# Substitutions in a nanobody against a DUF1801 protein

The starting design is a 123-residue nanobody (VHH) that sits against strands and loops of a DUF1801 domain-containing protein from Actinomycetota, mainly through CDR2 and CDR3. All structures and outcomes here are computed from models of the interface, not measured.

Target sequence: MSSKQVTAHLAKLPQPQKSTLQELRKSILEVIPEAEEVISYGFPGYRINGKIICGFDAFKNHCSFFPHSSLVIPELEKELLNYKTSKGALQFAVDKPLPKSLVRKLIKTRMRLLAETK

Starting binder: EVQLLESGGGEVQPGGSLRLSCAASGFTFSDYLMSWYRQAPGKQREWVSTITDGGLTNYAESVKGRFTISRDNAKNTLYLQMSSLRAEDTAVYYCAKPKEDFGMDDYEDNLYWGQGTLVTVKP

Numbering is sequential along each chain, not by an antibody scheme. Binder Leu33, Trp47 and Thr50 gather around target Tyr41. In CDR2, binder Thr52 and Leu56 rest on an aromatic patch of target Phe43, Phe59 and Phe66. In CDR3, binder Met104, Asp105 and Asp106 use their backbone to hydrogen-bond with target Ser40, Tyr41 and His68, and both aspartates pair with target Arg47.

## Trial 1: Leu33Ile/Asp105Tyr

The predicted effect of Leu33Ile/Asp105Tyr is to reduce binding sharply relative to the start. Binder Ile33 only grazes target Tyr41, where leucine packs. Binder Tyr105 keeps its backbone hydrogen bond but loses the salt bridge to target Arg47 and the contact with target Ile52. New polar contacts elsewhere apparently do not compensate, and the start remains the current lead.

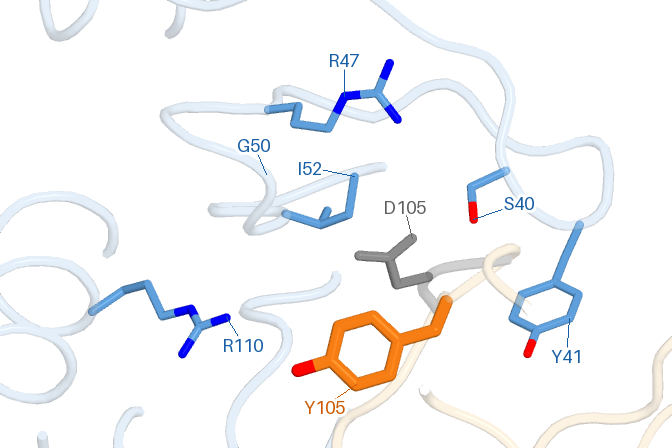
Asp105Tyr, with the old side chain gray and the new one orange, beside target Tyr41, Arg47 and Ile52 in blue. Throughout, dashed lines are the polar contacts of just the one model drawn; the text counts only contacts that most of the models share.

## Trial 2: Thr50Phe/Leu56Ile

Thr50Phe/Leu56Ile behaves in the model as a severely compromised binder and is dropped. Binder Phe50 reaches target Phe43 as well as Tyr41, but binder Ile56 loses leucine's hold on target Phe59 and Phe66. Binder Thr52 and Asn58 also give up contacts, suggesting that the added bulk or altered branching unsettles CDR2.

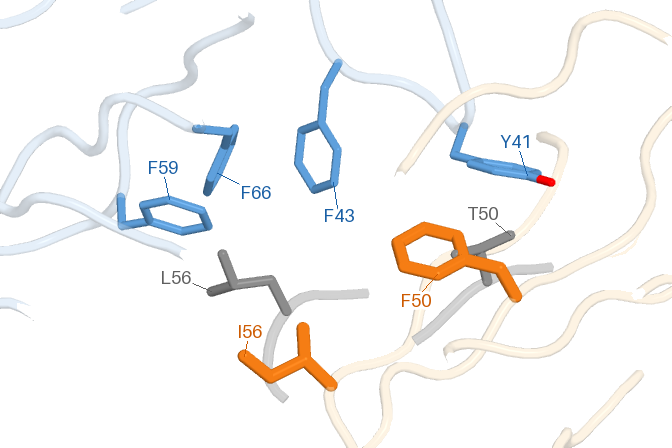
Thr50Phe/Leu56Ile with target Tyr41, Phe43, Phe59 and Phe66.

## Trial 3: Leu56Tyr/Asp106His

Leu56Tyr/Asp106His is expected to be highly detrimental to binding and is set aside. It puts a larger side chain at the aromatic patch and removes a carboxylate that pairs with target Arg47. The variant cannot be placed reliably on the target, so no new contacts are available to explain the result.

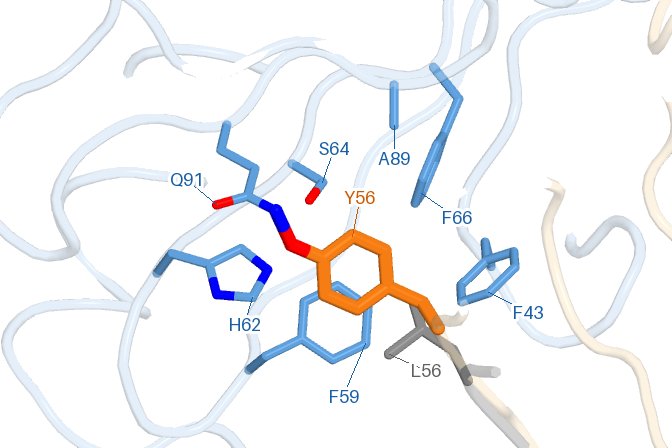
Leu56Tyr with target Phe43, Phe59 and Phe66.

## Trial 4: Asp106Leu/Leu111Ile

Asp106Leu/Leu111Ile greatly reduces predicted binding, so the current lead stands. Binder Leu106 still lies against target Ser40 and Tyr41, but without aspartate's backbone hydrogen bond or salt bridge. Binder Asp105 also parts from target Arg47, and binder position 111 loses its faint touch on target Tyr41. The disrupted polar network is the likelier cause, though neither substitution is tested alone.

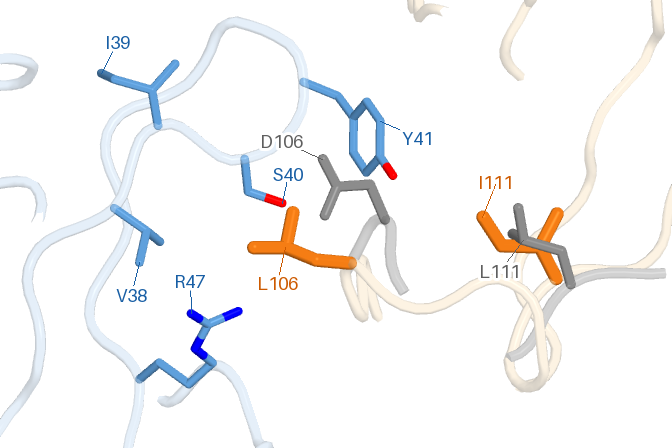
Asp106Leu/Leu111Ile with target Ser40, Tyr41 and Arg47.

## Trial 5: Asn58Tyr/Tyr107Glu

Asn58Tyr/Tyr107Glu is modelled as a much poorer binder than the current lead and is discarded. Binder position 58 trades hydrogen bonds to the backbone of target Tyr41 and Gly42 for broader packing that reaches target Phe43, Asp57 and Phe59. Binder Glu107 hardly meets target Arg47, against which tyrosine packs. The whole pose shifts, so the extra packing may come at the expense of the overall fit.

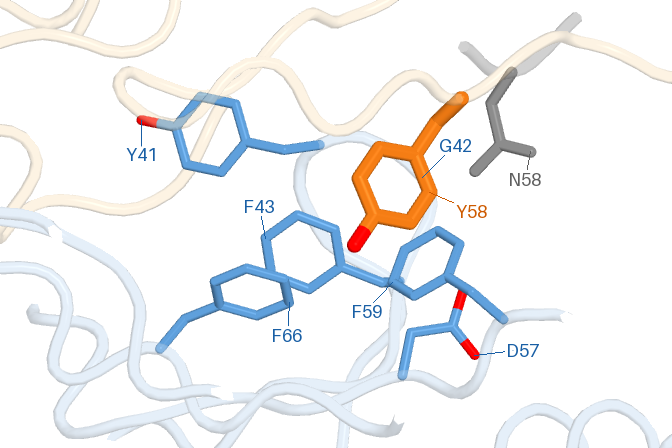
Asn58Tyr with target Gly42, Phe43, Asp57 and Phe59.

## Trial 6: Thr52Leu/Tyr107Ser

Thr52Leu/Tyr107Ser is predicted to benefit binding and becomes the current lead. Binder Leu52 spans target Phe43 and Phe66, whereas threonine reaches only the former. A longer, nonpolar side chain plausibly suits these rings better.

Binder Ser107 gives up tyrosine's packing against target Arg47 and Gly50. Binder Asp106 exchanges its salt bridge for a hydrogen bond to the backbone of target Tyr41, and binder Asn58 gains contact with target Phe43. The improvement belongs to the pair of substitutions, and both carry forward.

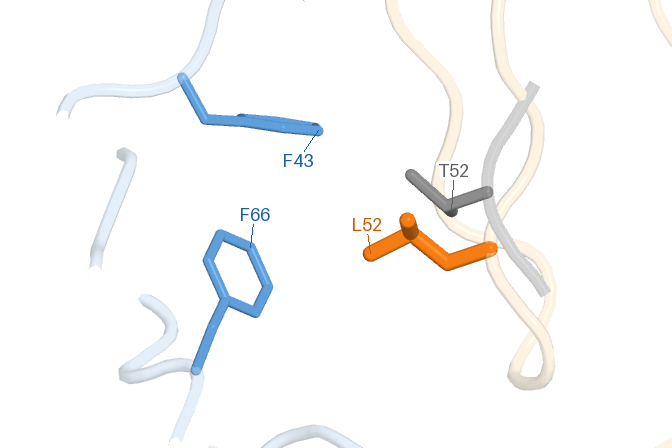
Thr52Leu with target Phe43 and Phe66.

## Trial 7: Ser35Asp/Phe102Tyr

Ser35Asp/Phe102Tyr lowers computed binding relative to the current lead and is not kept. Binder Asp35 packs against and hydrogen-bonds to target Tyr41, which serine only brushes. Binder Tyr102 touches the same loop residues as phenylalanine. These contacts do not explain the decline, though partly burying a charge at position 35 could be costly.

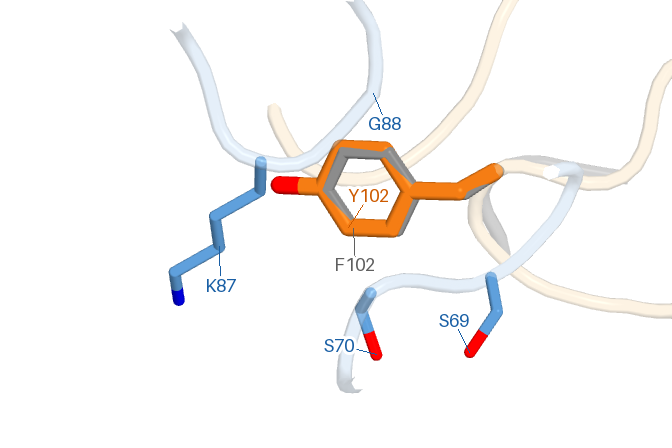
Phe102Tyr with target Ser69, Ser70, Lys87 and Gly88.

## Trial 8: Leu33Trp/Asp106Phe

Leu33Trp/Asp106Phe behaves as a weaker binder in the prediction and is dropped. Binder Trp33 extends beyond target Tyr41 to Phe43, Phe66 and His68. Binder Phe106, however, loses aspartate's hydrogen bonds and merely skims target Ile39, while binder Met104 loses contacts with target Ser40 and Phe43. More aromatic surface seems a poor exchange for a well-seated CDR3.

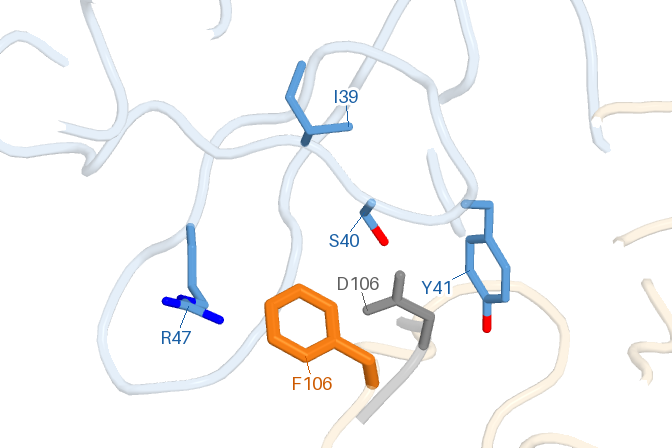
Asp106Phe with target Ile39, Ser40, Tyr41 and Arg47.

## Trial 9: Leu56Gly/Asp106Pro

Leu56Gly/Asp106Pro is expected to harm binding, leaving the current lead in place. Without a side chain, binder Gly56 scarcely reaches target Phe59 and leaves target Phe66. Binder Pro106 still meets target Tyr41, but it has neither a backbone NH nor a polar side chain, and aspartate's hydrogen bonds disappear. Binder Phe102 and Met104 also lose packing, consistent with a disturbed loop.

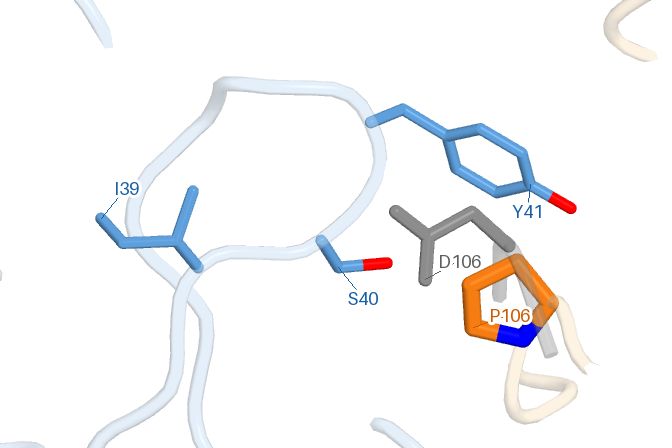
Asp106Pro with target Ile39, Ser40 and Tyr41.

## Trial 10: Leu52Thr/Ser107Glu

The computed effect of Leu52Thr/Ser107Glu is to reduce binding, and it is not adopted. Returning binder position 52 to threonine removes its contact with target Phe66, and binder Asn58 loses contacts with target Gly42 and Phe43. Binder Glu107 forms a salt bridge to target Arg47 where serine has no stable contact, and binder Asp106 regains its own. This suggests that CDR2's fit matters more than extra charge pairing.

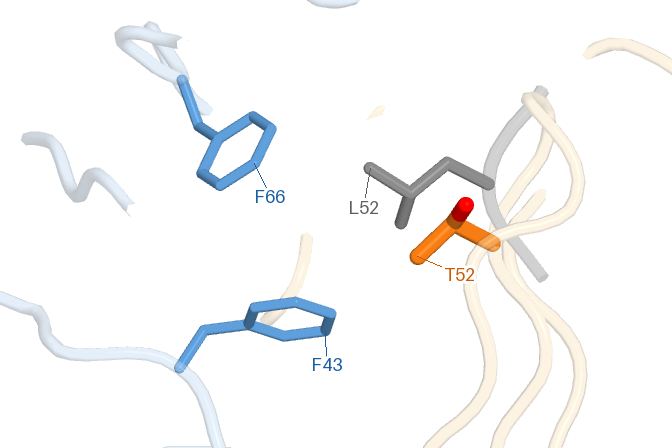
Leu52Thr with target Phe43 and Phe66.

## Trial 11: Leu56Trp/Asp106Tyr

Leu56Trp/Asp106Tyr is modelled as a badly compromised binder and is discarded. Binder Trp56 lies against target Phe43 and Phe59, leaving target Phe66. Binder Tyr106 touches target Ser40 but makes none of aspartate's hydrogen bonds. Their loss probably contributes, although tryptophan's bulk may too.

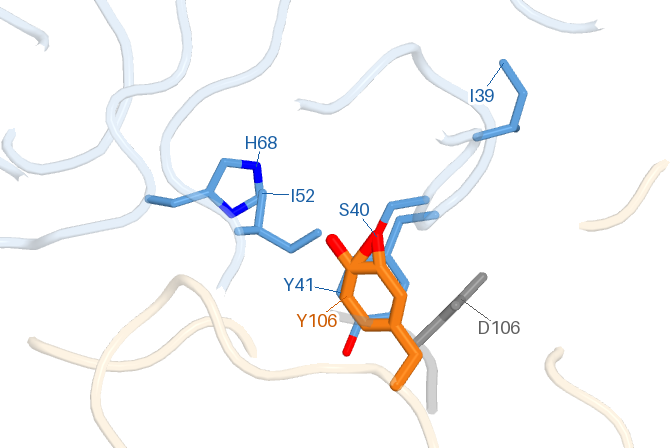
Asp106Tyr with target Ile39, Ser40 and Tyr41.

## Trial 12: Thr50Arg/Asn58Leu

Thr50Arg/Asn58Leu is predicted to be strongly detrimental to binding, and the current lead stays. No dependable pose emerges, so any explanation is tentative. Arginine brings a long, charged side chain to where threonine meets target Tyr41, and leucine cannot reproduce asparagine's side-chain hydrogen bonds to the target backbone.

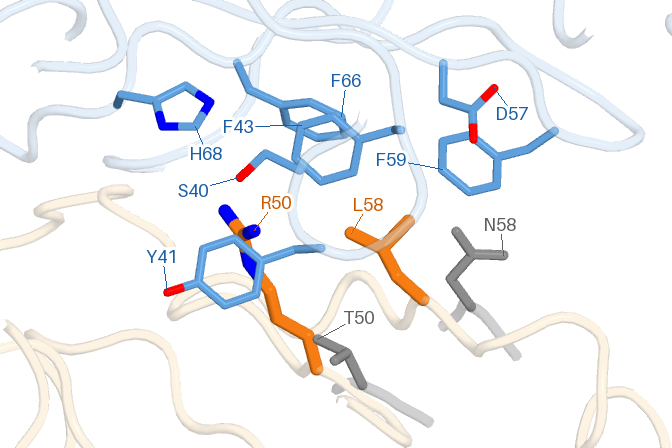
Thr50Arg/Asn58Leu with target Tyr41, Phe43 and Phe59.

## Trial 13: Leu56Val/Phe102His

Leu56Val/Phe102His improves predicted binding and becomes the current lead. Binder Val56 keeps contact with target Phe59 but not Phe66. Binder His102, like phenylalanine, rests against target Ser69, Ser70, Lys87 and Gly88. No added contact accounts for the gain. A smaller, more polar ring may suit these polar loops, but its effect cannot be separated from valine's.

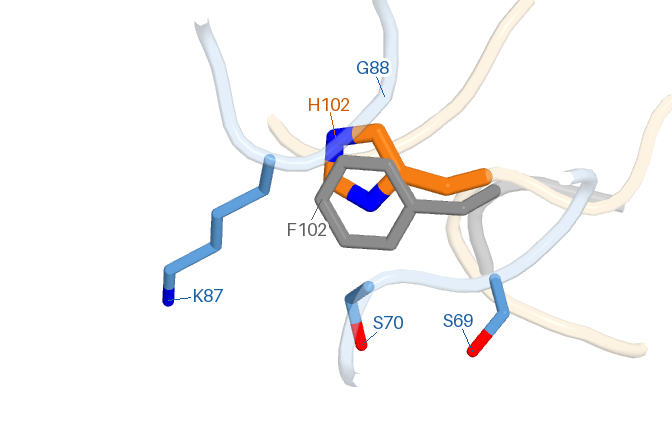
Phe102His with target Ser69, Ser70, Lys87 and Gly88.

## Trial 14: Asp105Asn/Asp106Ser

Asp105Asn/Asp106Ser behaves in the model as a poorer binder than the current lead and is dropped. Binder Asn105 replaces the salt bridge to target Arg47 with a hydrogen bond to the backbone of target Gly50. Binder Ser106 preserves the hydrogen bonds to target Ser40 but loses the one to target Tyr41. Neutral polar groups appear to do only part of the aspartates' work.

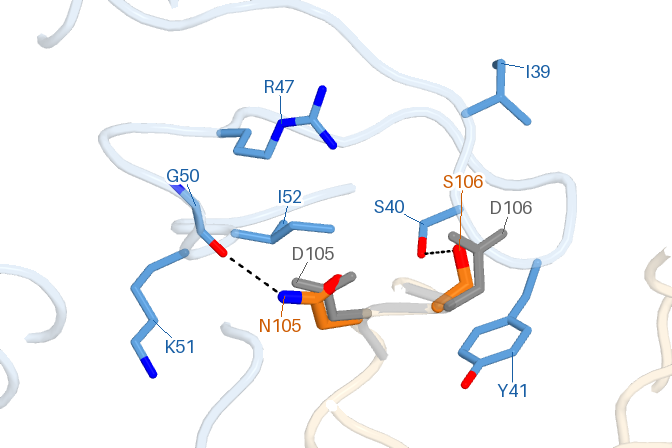
Asp105Asn/Asp106Ser with target Ser40, Tyr41, Arg47 and Gly50.

## Trial 15: Thr50Ala/Asp105Glu

Thr50Ala/Asp105Glu is expected to weaken binding and is not kept. Binder Ala50 still touches target Tyr41, and binder Glu105 retains the salt bridge while adding a hydrogen bond to the backbone of target Ile52. Despite other gains, binder Asn58 loses a hydrogen bond to target Gly42, binder Met104 leaves target Phe43, and binder Asp106 loses its backbone bond to target Ser40. The changes in side-chain size may nudge these neighbours out of place.

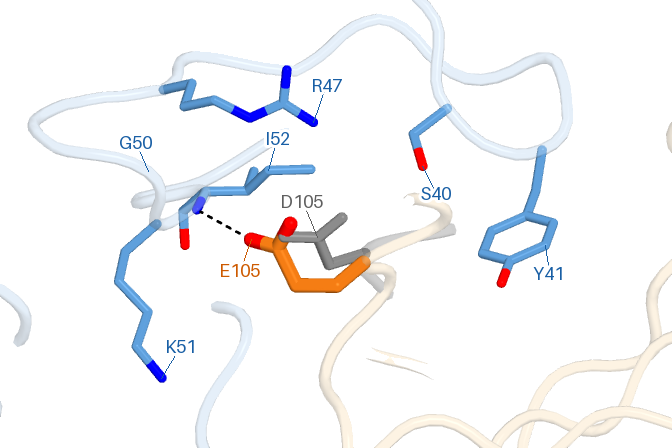
Asp105Glu with target Tyr41, Arg47 and Ile52.

## Thr52Leu/Leu56Val/Phe102His/Tyr107Ser

The best design combines the substitutions of trials 6 and 13. It is predicted to bind far better than the start, with a confidently modelled interface.

Final binder: EVQLLESGGGEVQPGGSLRLSCAASGFTFSDYLMSWYRQAPGKQREWVSTILDGGVTNYAESVKGRFTISRDNAKNTLYLQMSSLRAEDTAVYYCAKPKEDHGMDDSEDNLYWGQGTLVTVKP

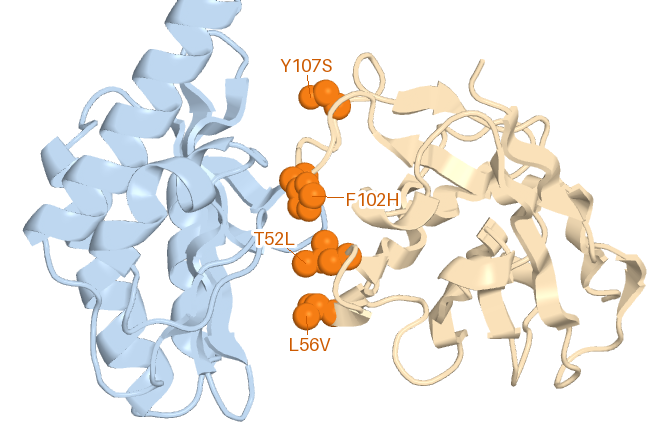
The final complex, with the target pale blue, the binder pale orange and the side chains that differ from the start as orange spheres.

## What the predictions favor

The predictions favor moderately sized aliphatic side chains on the target's aromatic patch, supplied by binder Leu52, Val56 and Met104, with binder Leu33, Trp47 and Thr50 around target Tyr41. At the target's polar loops, the best design has a compact polar ring, binder His102, while binder Glu100 pairs with target Lys51 and binder Asp101 hydrogen-bonds to target Ser70.

They also favor short polar anchors: binder Asn58 for the target backbone, binder Asp105 for target Arg47, and binder Asp106 for target Ser40 and Tyr41. Every variant replacing one of these fares worse. Binder position 107 can be small and need not touch the target.

The changes to avoid are large aromatics at binder positions 33, 50, 56, 58, 105 and 106, and new charges at binder positions 35 and 50, with the caution that each is tested only alongside another substitution. In these models, extra packing or salt bridges do not pay when they disturb the existing hydrogen bonds along target Ser40, Tyr41 and Gly42.